Our target is the bacterial small ribosomal subunit protein uS17, with this sequence: MAEPNPPHSQIPPPVPAAYTRGSRKTRTGEVISSSMNKTIVVRTVTRVPHPKFGKIVSQMKKFYVHDEANKAKTGDTVRIMETRPLSKLKRWRLVEIIQK

We start from this 94-residue minibinder: SDEERIEYYKREVERLYRLLEGYDLKDLLRNLEDVIADLDFYIWKIEKMEREGKSREEIERIKRIFAEIFEERFKRLMAGLEYYQRAYGIKLEQ

Predicted complex (target, then binder):
């Protein structure tokens, strides 16, 4: 990046919003608990090569996710985004419910 | 079919990721990684529904929802790639 030839045009085309990097990851997951006030637990999945057998396997993670309006329920498929820490374990927020 | 559309997008995103690893385009690579992660969840979700004996209608509805989501994501990804190709003179050897 220190040596790239940046655009010299006076008016480059606008960068689509999806590619202006905010600092935050998004993930899709399934709500596995909605019993807390303004907080849901979301399970996400990443497929990785198994270190011994080379076969692709699923790796699961759980996140504590802020749901300000208490909109999401257990079983919902949701999109979440990283945010500044909101509590000891809550570092994600609900963006949308993809499927109820 | 919606499954065929999603499989096409998966292969294209993974192909683009391998092609772009050699370039210093971290924001685009991060966006590709997010899309790949969403595809990984989708695959797991469908397999889970099949193991649980969900109806064909329920599974096809999920496939349609995700096909539309990935189509929008892929359009945005390709628009950003075109911007970087034009702005920085990057050539993709495909």
């Amino acid at each position: 990046m220190a040596e790239p030839n940046p655009p010299h045009s006076q008016i480059p085309p606008p960068v689509p919003a999806a590619y202006t990097r905010g600092s935050r990851k998004t993930r899709t997951g399934e709500v596995i608990s909605s019993s807390m006030n303004k907080t849901i637990v979301v399970r996400t999945v990443t497929r990785v090569p198994h270190p011994k057998f080379g076969k692709i396997v699923s790796q699961m993670k759980k996140f504590y996710v802020h749901d300000e309006a208490n909109k999401a329920k257990t079983g919902d498929t949701v999109r979440i985004m990283e945010t500044r820490p909101l509590s000891k374990l809550k570092r994600w927020r609900l963006v949308e419910i993809i499927q109820k | 079919s919606d499954e065929e559309r999603i499989e096409y997008y998966k292969r294209e995103v993974e192909r683009l990721y391998r092609l772009l690893e050699g370039y210093d385009l971290k924001d685009l690579l991060r966006n590709l990684e997010d899309v790949i992660a969403d595809l990984d969840f989708y695959i797991w979700k469908i397999e889970k529904m099949e193991r649980e004996g969900k109806s064909r209608e329920e599974i096809e509805r999920i496939k349609r929802i995700f096909a539309e989501i990935f189509e929008e994501r892929f359009k945005r990804l390709m628009a950003g790639l075109e911007y970087y190709q034009r702005a920085y003179g990057i050539k993709l050897e495909q």

Every structure and every change in binding I describe is a computed prediction, and none has been measured.

The first mutant makes two replacements in the binder, Asp40Trp and Met78Trp. Asp40, on helix 2, rests against the target's Thr46 and Arg47 and hydrogen bonds to the Arg47 backbone, while Met78, on helix 3, has no lasting contact. In predicted binding, this is a large step backward from the parent sequence, our best design so far, which we keep until something beats it. Trp40 lies against target Val45, Arg47 and Ile56, but the hydrogen bond is gone, and binder Ile43 leaves Arg47. Losing an acid beside that arginine may hurt, though Trp78 could also disturb the fold.

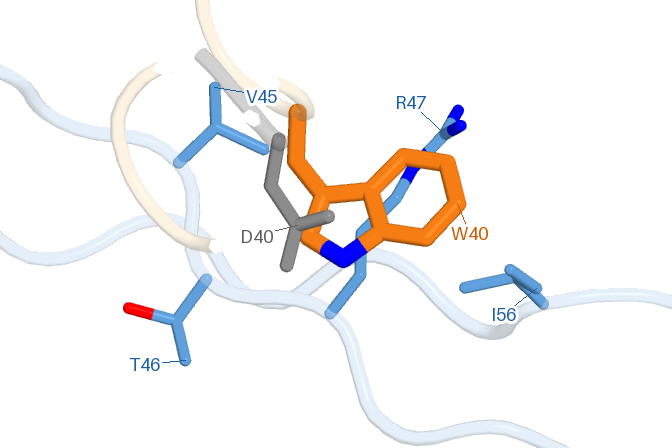
Asp40Trp is shown with the old side chain in gray, the new one in orange, and target Val45, Thr46, Arg47 and Ile56 in blue. The close-ups each come from a single predicted structure, whose polar contacts are dashed; the text goes by what most predictions agree on, which may be fewer bonds.

Next come Asp24Ser, in a binder loop, and Tyr88Phe, on helix 3. Neither original residue holds on to the target. This variant is predicted to lose affinity. Phe88 meets target Pro12 and binder Arg30 reaches target Ser23, while binder Ile43 again loses its contact. These small changes offer no clear explanation.

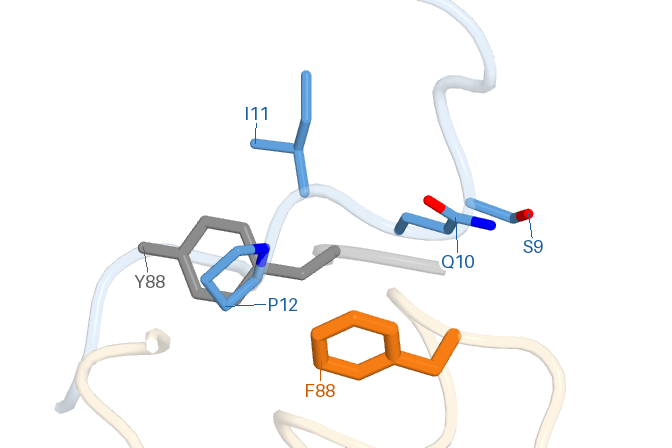
Tyr88Phe appears near target Ser9, Gln10, Ile11 and Pro12, with the old binder laid onto the new pose.

Now take Phe41Ile with Arg73Glu. Phe41, on helix 2, nestles among target Thr28, Gly29, Glu30, Val45 and Thr77, and Arg73, on helix 3, sits near the like charge of target Arg79. Once both replacements are in, affinity is expected to be far lower. The binder can no longer be placed reliably. Removing a repulsion ought to help, so I suspect the missing aromatic ring.

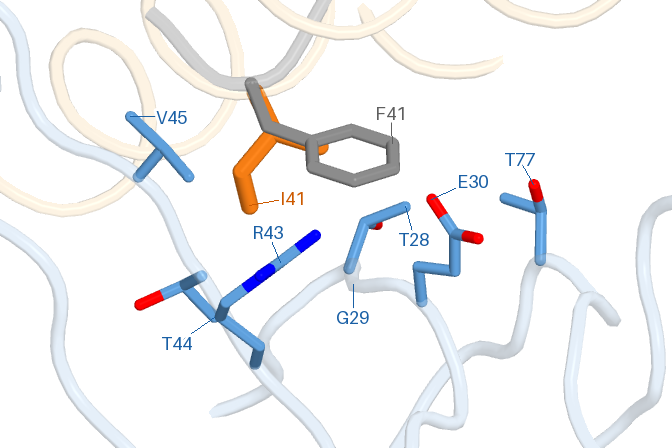
Phe41Ile is shown with target residues including Thr28, Gly29, Glu30, Val45 and Thr77.

Phe41Ile appears again, now with Asp34His, which removes a helix 2 salt bridge to target Arg27. Modelled against the target, this mutant shows a large loss in affinity. Again there is no trustworthy pose to inspect. The shared replacement points toward position 41, where a branched isoleucine may be unable to cover the surface that a flat ring does.

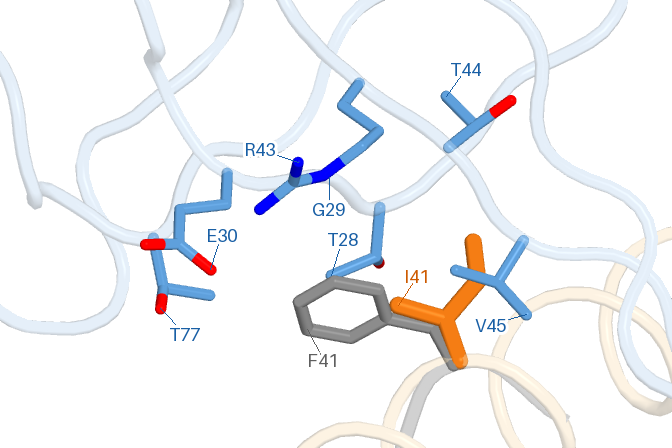
Phe41Ile, laid onto the earlier design's pose, faces target Thr28 to Glu30, Arg43 to Val45, and Thr77.

Phe41Ala trims that same ring to a methyl group, and Ala87His changes a helix 3 residue with no regular target partner. The predicted effect on binding is strongly detrimental. The binder's placement is uncertain here too. Alanine would presumably leave the patch around target Gly29 uncovered, although the two replacements are not tested separately.

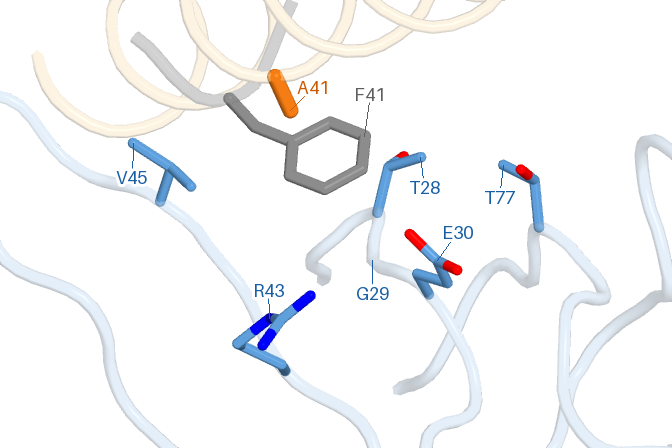
Phe41Ala is drawn with target Thr28, Gly29, Glu30, Arg43, Val45 and Thr77.

Consider Arg30His, Ile65Pro and Arg86His together. Arg30, on helix 2, lies against target Arg21 despite their like charges. On helix 3, Ile65 touches target Gln99, and Arg86 makes no persistent contact. For predicted binding, this is a step backward from the parent sequence. His30 lets go of the target and Pro65 only grazes target Ile98, though binder Tyr84 picks up target Tyr19. Proline tends to break helices, making it a plausible cause.

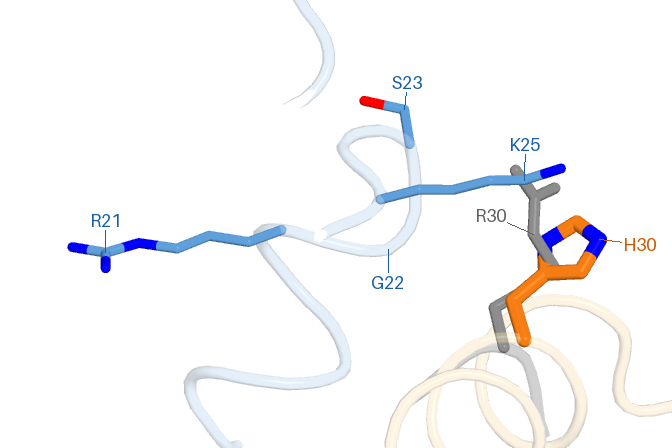
Arg30His is shown beside target Arg21, Gly22, Ser23 and Lys25.

The next mutant combines Leu39Tyr on helix 2 with Ala87Arg on helix 3. Neither position is in steady contact with the target. This variant gains predicted affinity and becomes the parent sequence. The new side chains make no steady contact either, but binder Asp34 gains a hydrogen bond to the backbone of target Thr26, while binder Ile43 leaves target Arg47. The benefit may be indirect, and we cannot assign it to either replacement.

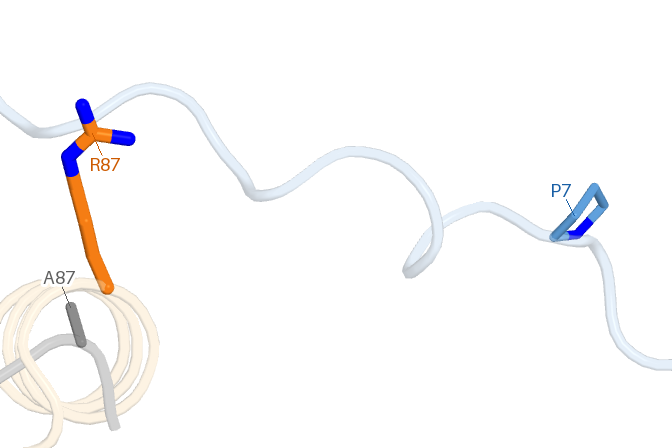
Ala87Arg is drawn with target Pro7.

On that background we try Asp27Val, Ile65Met and Tyr84Leu. Asp27, on helix 2, brushes target Tyr19, Arg21 and Gly22. Ile65 rests on target Gln99, and Tyr84, on helix 3, just reaches Tyr19. With these in the sequence, computed affinity is much lower. Val27 and Leu84 both settle against Tyr19, Val27 adding a backbone hydrogen bond, and Met65 spans target Ile98 and Gln99. However, the pose shifts and binder Tyr83 loses target Val15, so the added packing may come at the expense of overall fit.

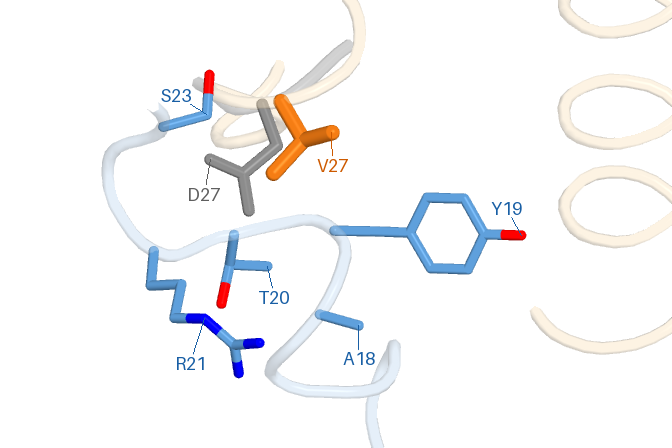
Asp27Val appears with target Ala18 to Arg21 and Ser23, with the old binder laid onto the new pose.

What about Asp34Asn, Arg76Asn and Tyr84Ile? Asp34 hydrogen bonds to target Thr26 and pairs with target Arg27. Arg76, on helix 3, skims target Pro16 and Tyr19, and Tyr84 skims Tyr19 too. Against the target, the prediction is a loss in affinity. Yet Asn34 hydrogen bonds to target Arg24, Thr26 and Arg27, Asn76 meets target Ala18, and Ile84 lies against Tyr19. The new contacts do not explain the loss.

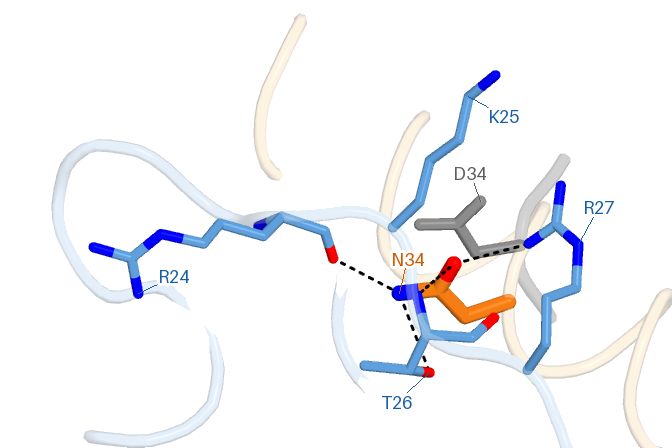
Asp34Asn is shown with target Arg24, Lys25, Thr26 and Arg27.

Now Arg76Asn is paired with Arg30Glu. In the parent sequence, Arg30 leans on target Lys25, while Arg76 has only those glancing contacts. The computed effect on binding is unfavorable. The binder shifts, Glu30 hardly reaches target Ser23, and Asn76 hydrogen bonds to the backbone of target Ala18 as helix 3 gains packing nearby. Both mutants carrying Asn76 fare worse, which casts suspicion on it without isolating it.

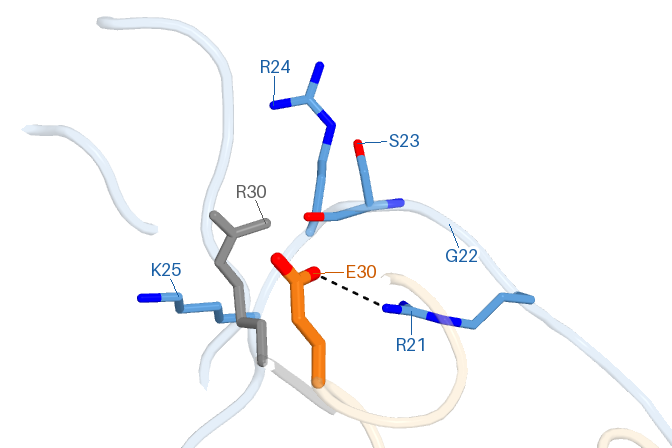
Arg30Glu is drawn alongside target Arg21 through Lys25.

Leu77Ile and Tyr84His change two helix 3 residues that lightly touch target Tyr19. In predicted binding, this is neither a gain nor a loss, and the parent sequence stays. The pose moves, and neither new residue keeps a stable contact. Those light touches probably contribute little.

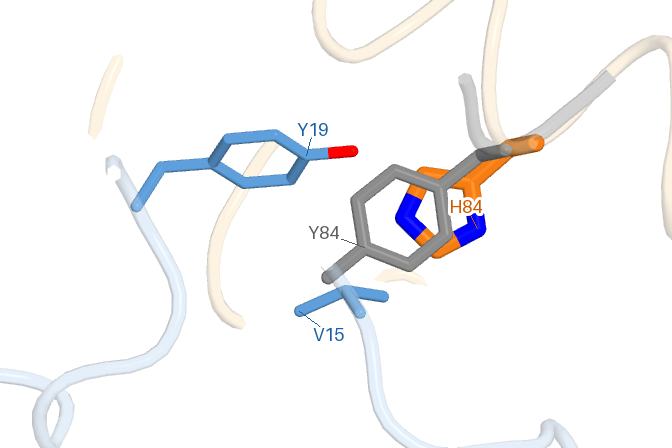
Tyr84His appears with target Val15 and Tyr19, with the old binder laid onto the new pose.

Next are Asp40Tyr and Ile62Leu. Asp40 still holds target Thr46 and Arg47, and Ile62, on helix 3, touches target Gln99. This mutant loses affinity in the prediction. Leu62 preserves its contact, and binder Lys45 gains a salt bridge to target Glu30. Tyr40 stays against Arg47 but gives up Thr46 and the backbone hydrogen bond. As with tryptophan, a ring seems a poor substitute for the small acid.

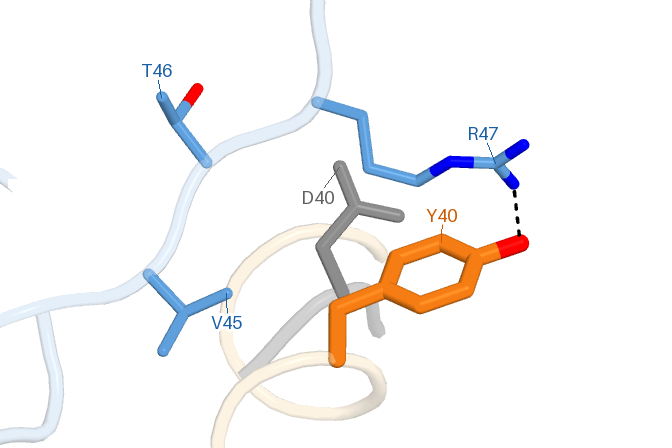
Asp40Tyr is shown beside target Val45, Thr46 and Arg47.

Now take Leu28Val, Arg30Asp and Arg76Gln. Leu28, on helix 2, sits against target Tyr19, Arg30 against target Lys25, and Arg76 at the fringe of the interface. Once these are in, affinity is expected to be about unchanged, so we keep the parent sequence. Val28 retains Tyr19, Asp30 and Gln76 make only faint contacts, and binder Leu77 gains a backbone hydrogen bond with Tyr19. These positions look tolerant, unless opposing effects cancel.

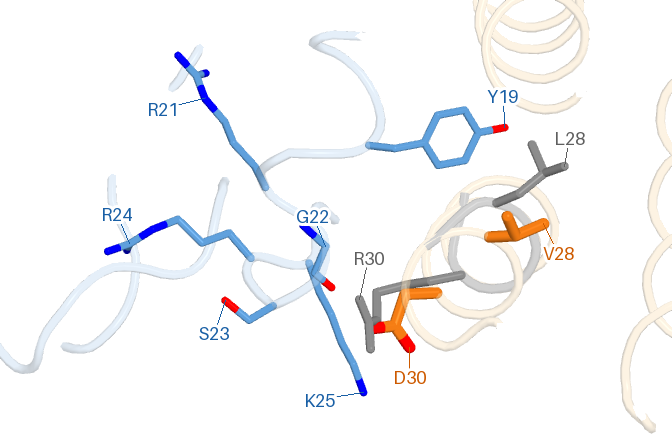
Arg30Asp and Leu28Val are drawn with target Tyr19 and Arg21 through Lys25.

Asp40Ser changes the acid beside target Arg47, and Lys48Leu changes a helix 2 lysine that forms a salt bridge with target Glu30. Modelled against the target, the pair gives a large loss in affinity. Ser40 keeps the packing and the backbone hydrogen bond, whereas Leu48 scarcely meets Glu30. The broken salt bridge is a likely contributor. So is the loss of the negative charge at position 40, which serine, tyrosine and tryptophan all remove.

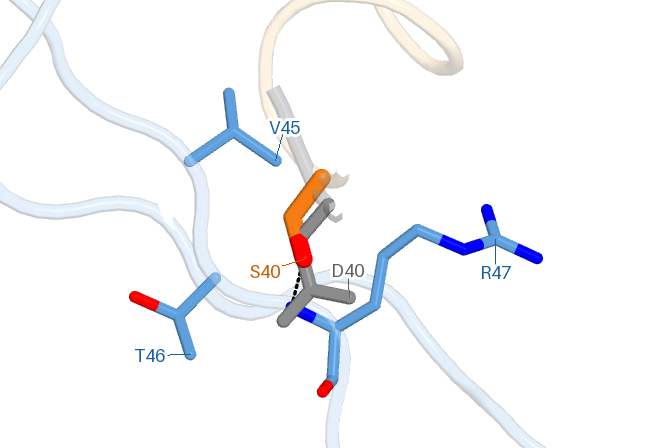
Asp40Ser is shown with target Val45, Thr46 and Arg47.

Asn31Leu, Asp34Glu and Ala37Gly all fall on helix 2. Asn31 touches target Tyr19, Asp34 bonds to target Thr26 and Arg27, and Ala37 lies against that arginine. Their predicted effect on binding is severely detrimental. Leu31 keeps Tyr19 and Glu34 keeps the Thr26 backbone bond, but the salt bridge disappears and Gly37 loses Arg27. Releasing that arginine may be costly, and glycine may also loosen the helix.

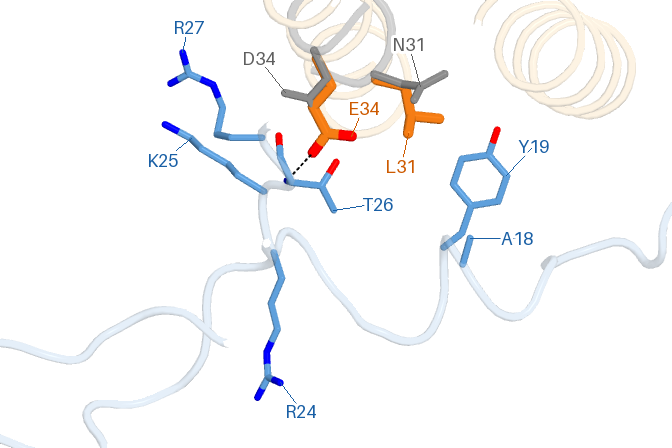
Asp34Glu and Asn31Leu appear with target Ala18, Tyr19 and Arg24 through Arg27.

Phe41Tyr adds a hydroxyl to the ring lying against target Gly29 and Val45, and Ala79Ile enlarges a helix 3 residue that grazes target Pro13. In predicted binding, this is a long step backward from the parent sequence. Tyr41 keeps most of the ring's neighbors but loses Val45, while Ile79 merely brushes target Pro16. The site may have no room for even one extra polar group, although Ile79 could share the blame.

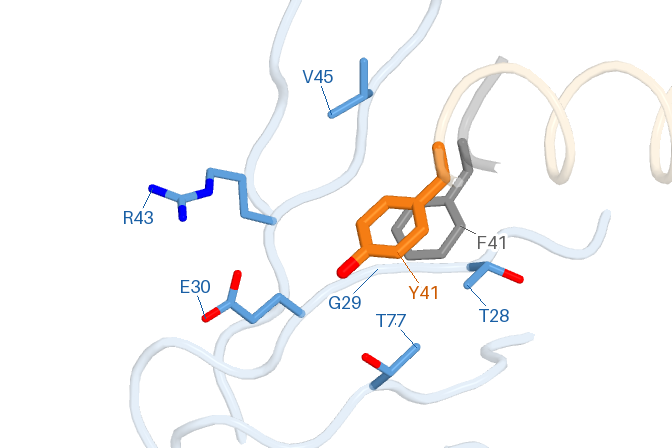
Phe41Tyr is shown among target Thr28, Gly29, Glu30, Arg43, Val45 and Thr77.

Ile65Val, Arg76Lys and Tyr84Asp all lie on helix 3. Ile65 rests on target Gln99, Arg76 skims target Pro16 and Tyr19, and Tyr84 just reaches that same tyrosine. This mutant roughly keeps its predicted affinity, and the parent sequence stays. Val65 only grazes target Ile98, Lys76 brushes target Pro14 and Tyr19, and Asp84 finds no regular partner. The original contacts seem to carry little of the interface.

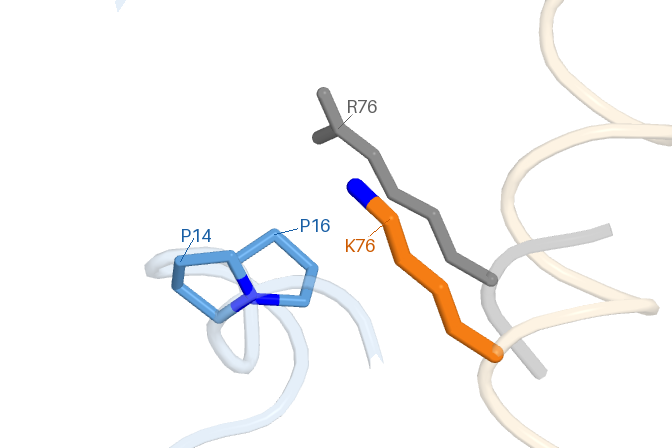
Arg76Lys is shown with target Pro14 and Pro16.

Consider Asn31Asp, Asp34Asn and Arg86Ala. Asn31 rests on target Tyr19, Asp34 engages target Thr26 and Arg27, and Arg86 has no regular partner. Once these are in the sequence, predicted affinity is higher, and we carry them forward. Asp31 hydrogen bonds to target Tyr19 and Ser23. Asn34 exchanges the salt bridge for a hydrogen bond to Arg27, keeps Thr26 and adds the backbone of target Arg24. Ala86 has no lasting contact, while binder Asp27 gains a bond to the Ser23 backbone. This wider polar network plausibly helps, but Asn34 makes the same bonds in an earlier mutant that fares worse, so the credit belongs to the combination.

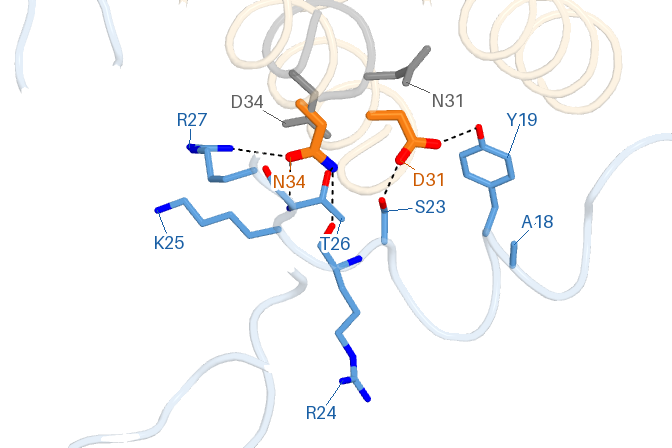
Asp34Asn and Asn31Asp are drawn with target Ala18, Tyr19 and Ser23 through Arg27.

That mutant is our best design overall. It differs from the start by Asn31Asp, Asp34Asn, Leu39Tyr, Arg86Ala and Ala87Arg, and it is predicted to bind far better, with a confidently modelled interface. Here is its sequence: SDEERIEYYKREVERLYRLLEGYDLKDLLRDLENVIADYDFYIWKIEKMEREGKSREEIERIKRIFAEIFEERFKRLMAGLEYYQARYGIKLEQ

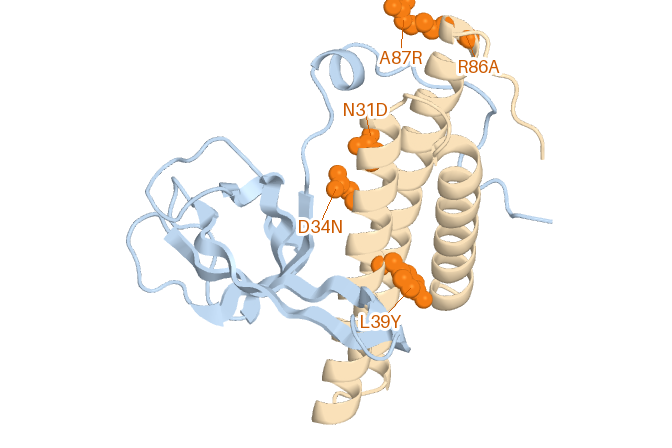
The whole final complex is shown with the target in pale blue, the binder in pale orange, and the side chains that differ from the start as orange spheres.

So what does this target want from a binder? The predictions favor an interface carried by binder helix 2, with phenylalanine at position 41 covering target Thr28, Gly29, Glu30, Val45 and Thr77. They favor a small acid at position 40 beside target Arg47, and a lysine at 48 paired with target Glu30. Short polar side chains at 27, 31 and 34 supply hydrogen bonds to the target's stretch from Tyr19 to Arg27, with aspartate at 31 and asparagine at 34 in the best combination. Binder Asp38 bonds to target Thr28 and Arg79, and binder Trp44 lies against target Arg43, Val45 and Met60, but no mutant tests either.

Most of what the predictions disfavor is on that same helix: isoleucine, alanine or even tyrosine at 41, a ring or serine at 40, hydrophobic side chains at 27, 31 or 48, and glutamate at 34 together with glycine at 37. Helix 3 looks more forgiving, though proline at 65 and asparagine at 76 are suspect, and extra packing there does not by itself promise better predicted binding. Since every mutant changes several residues at once, each of these preferences remains an inference.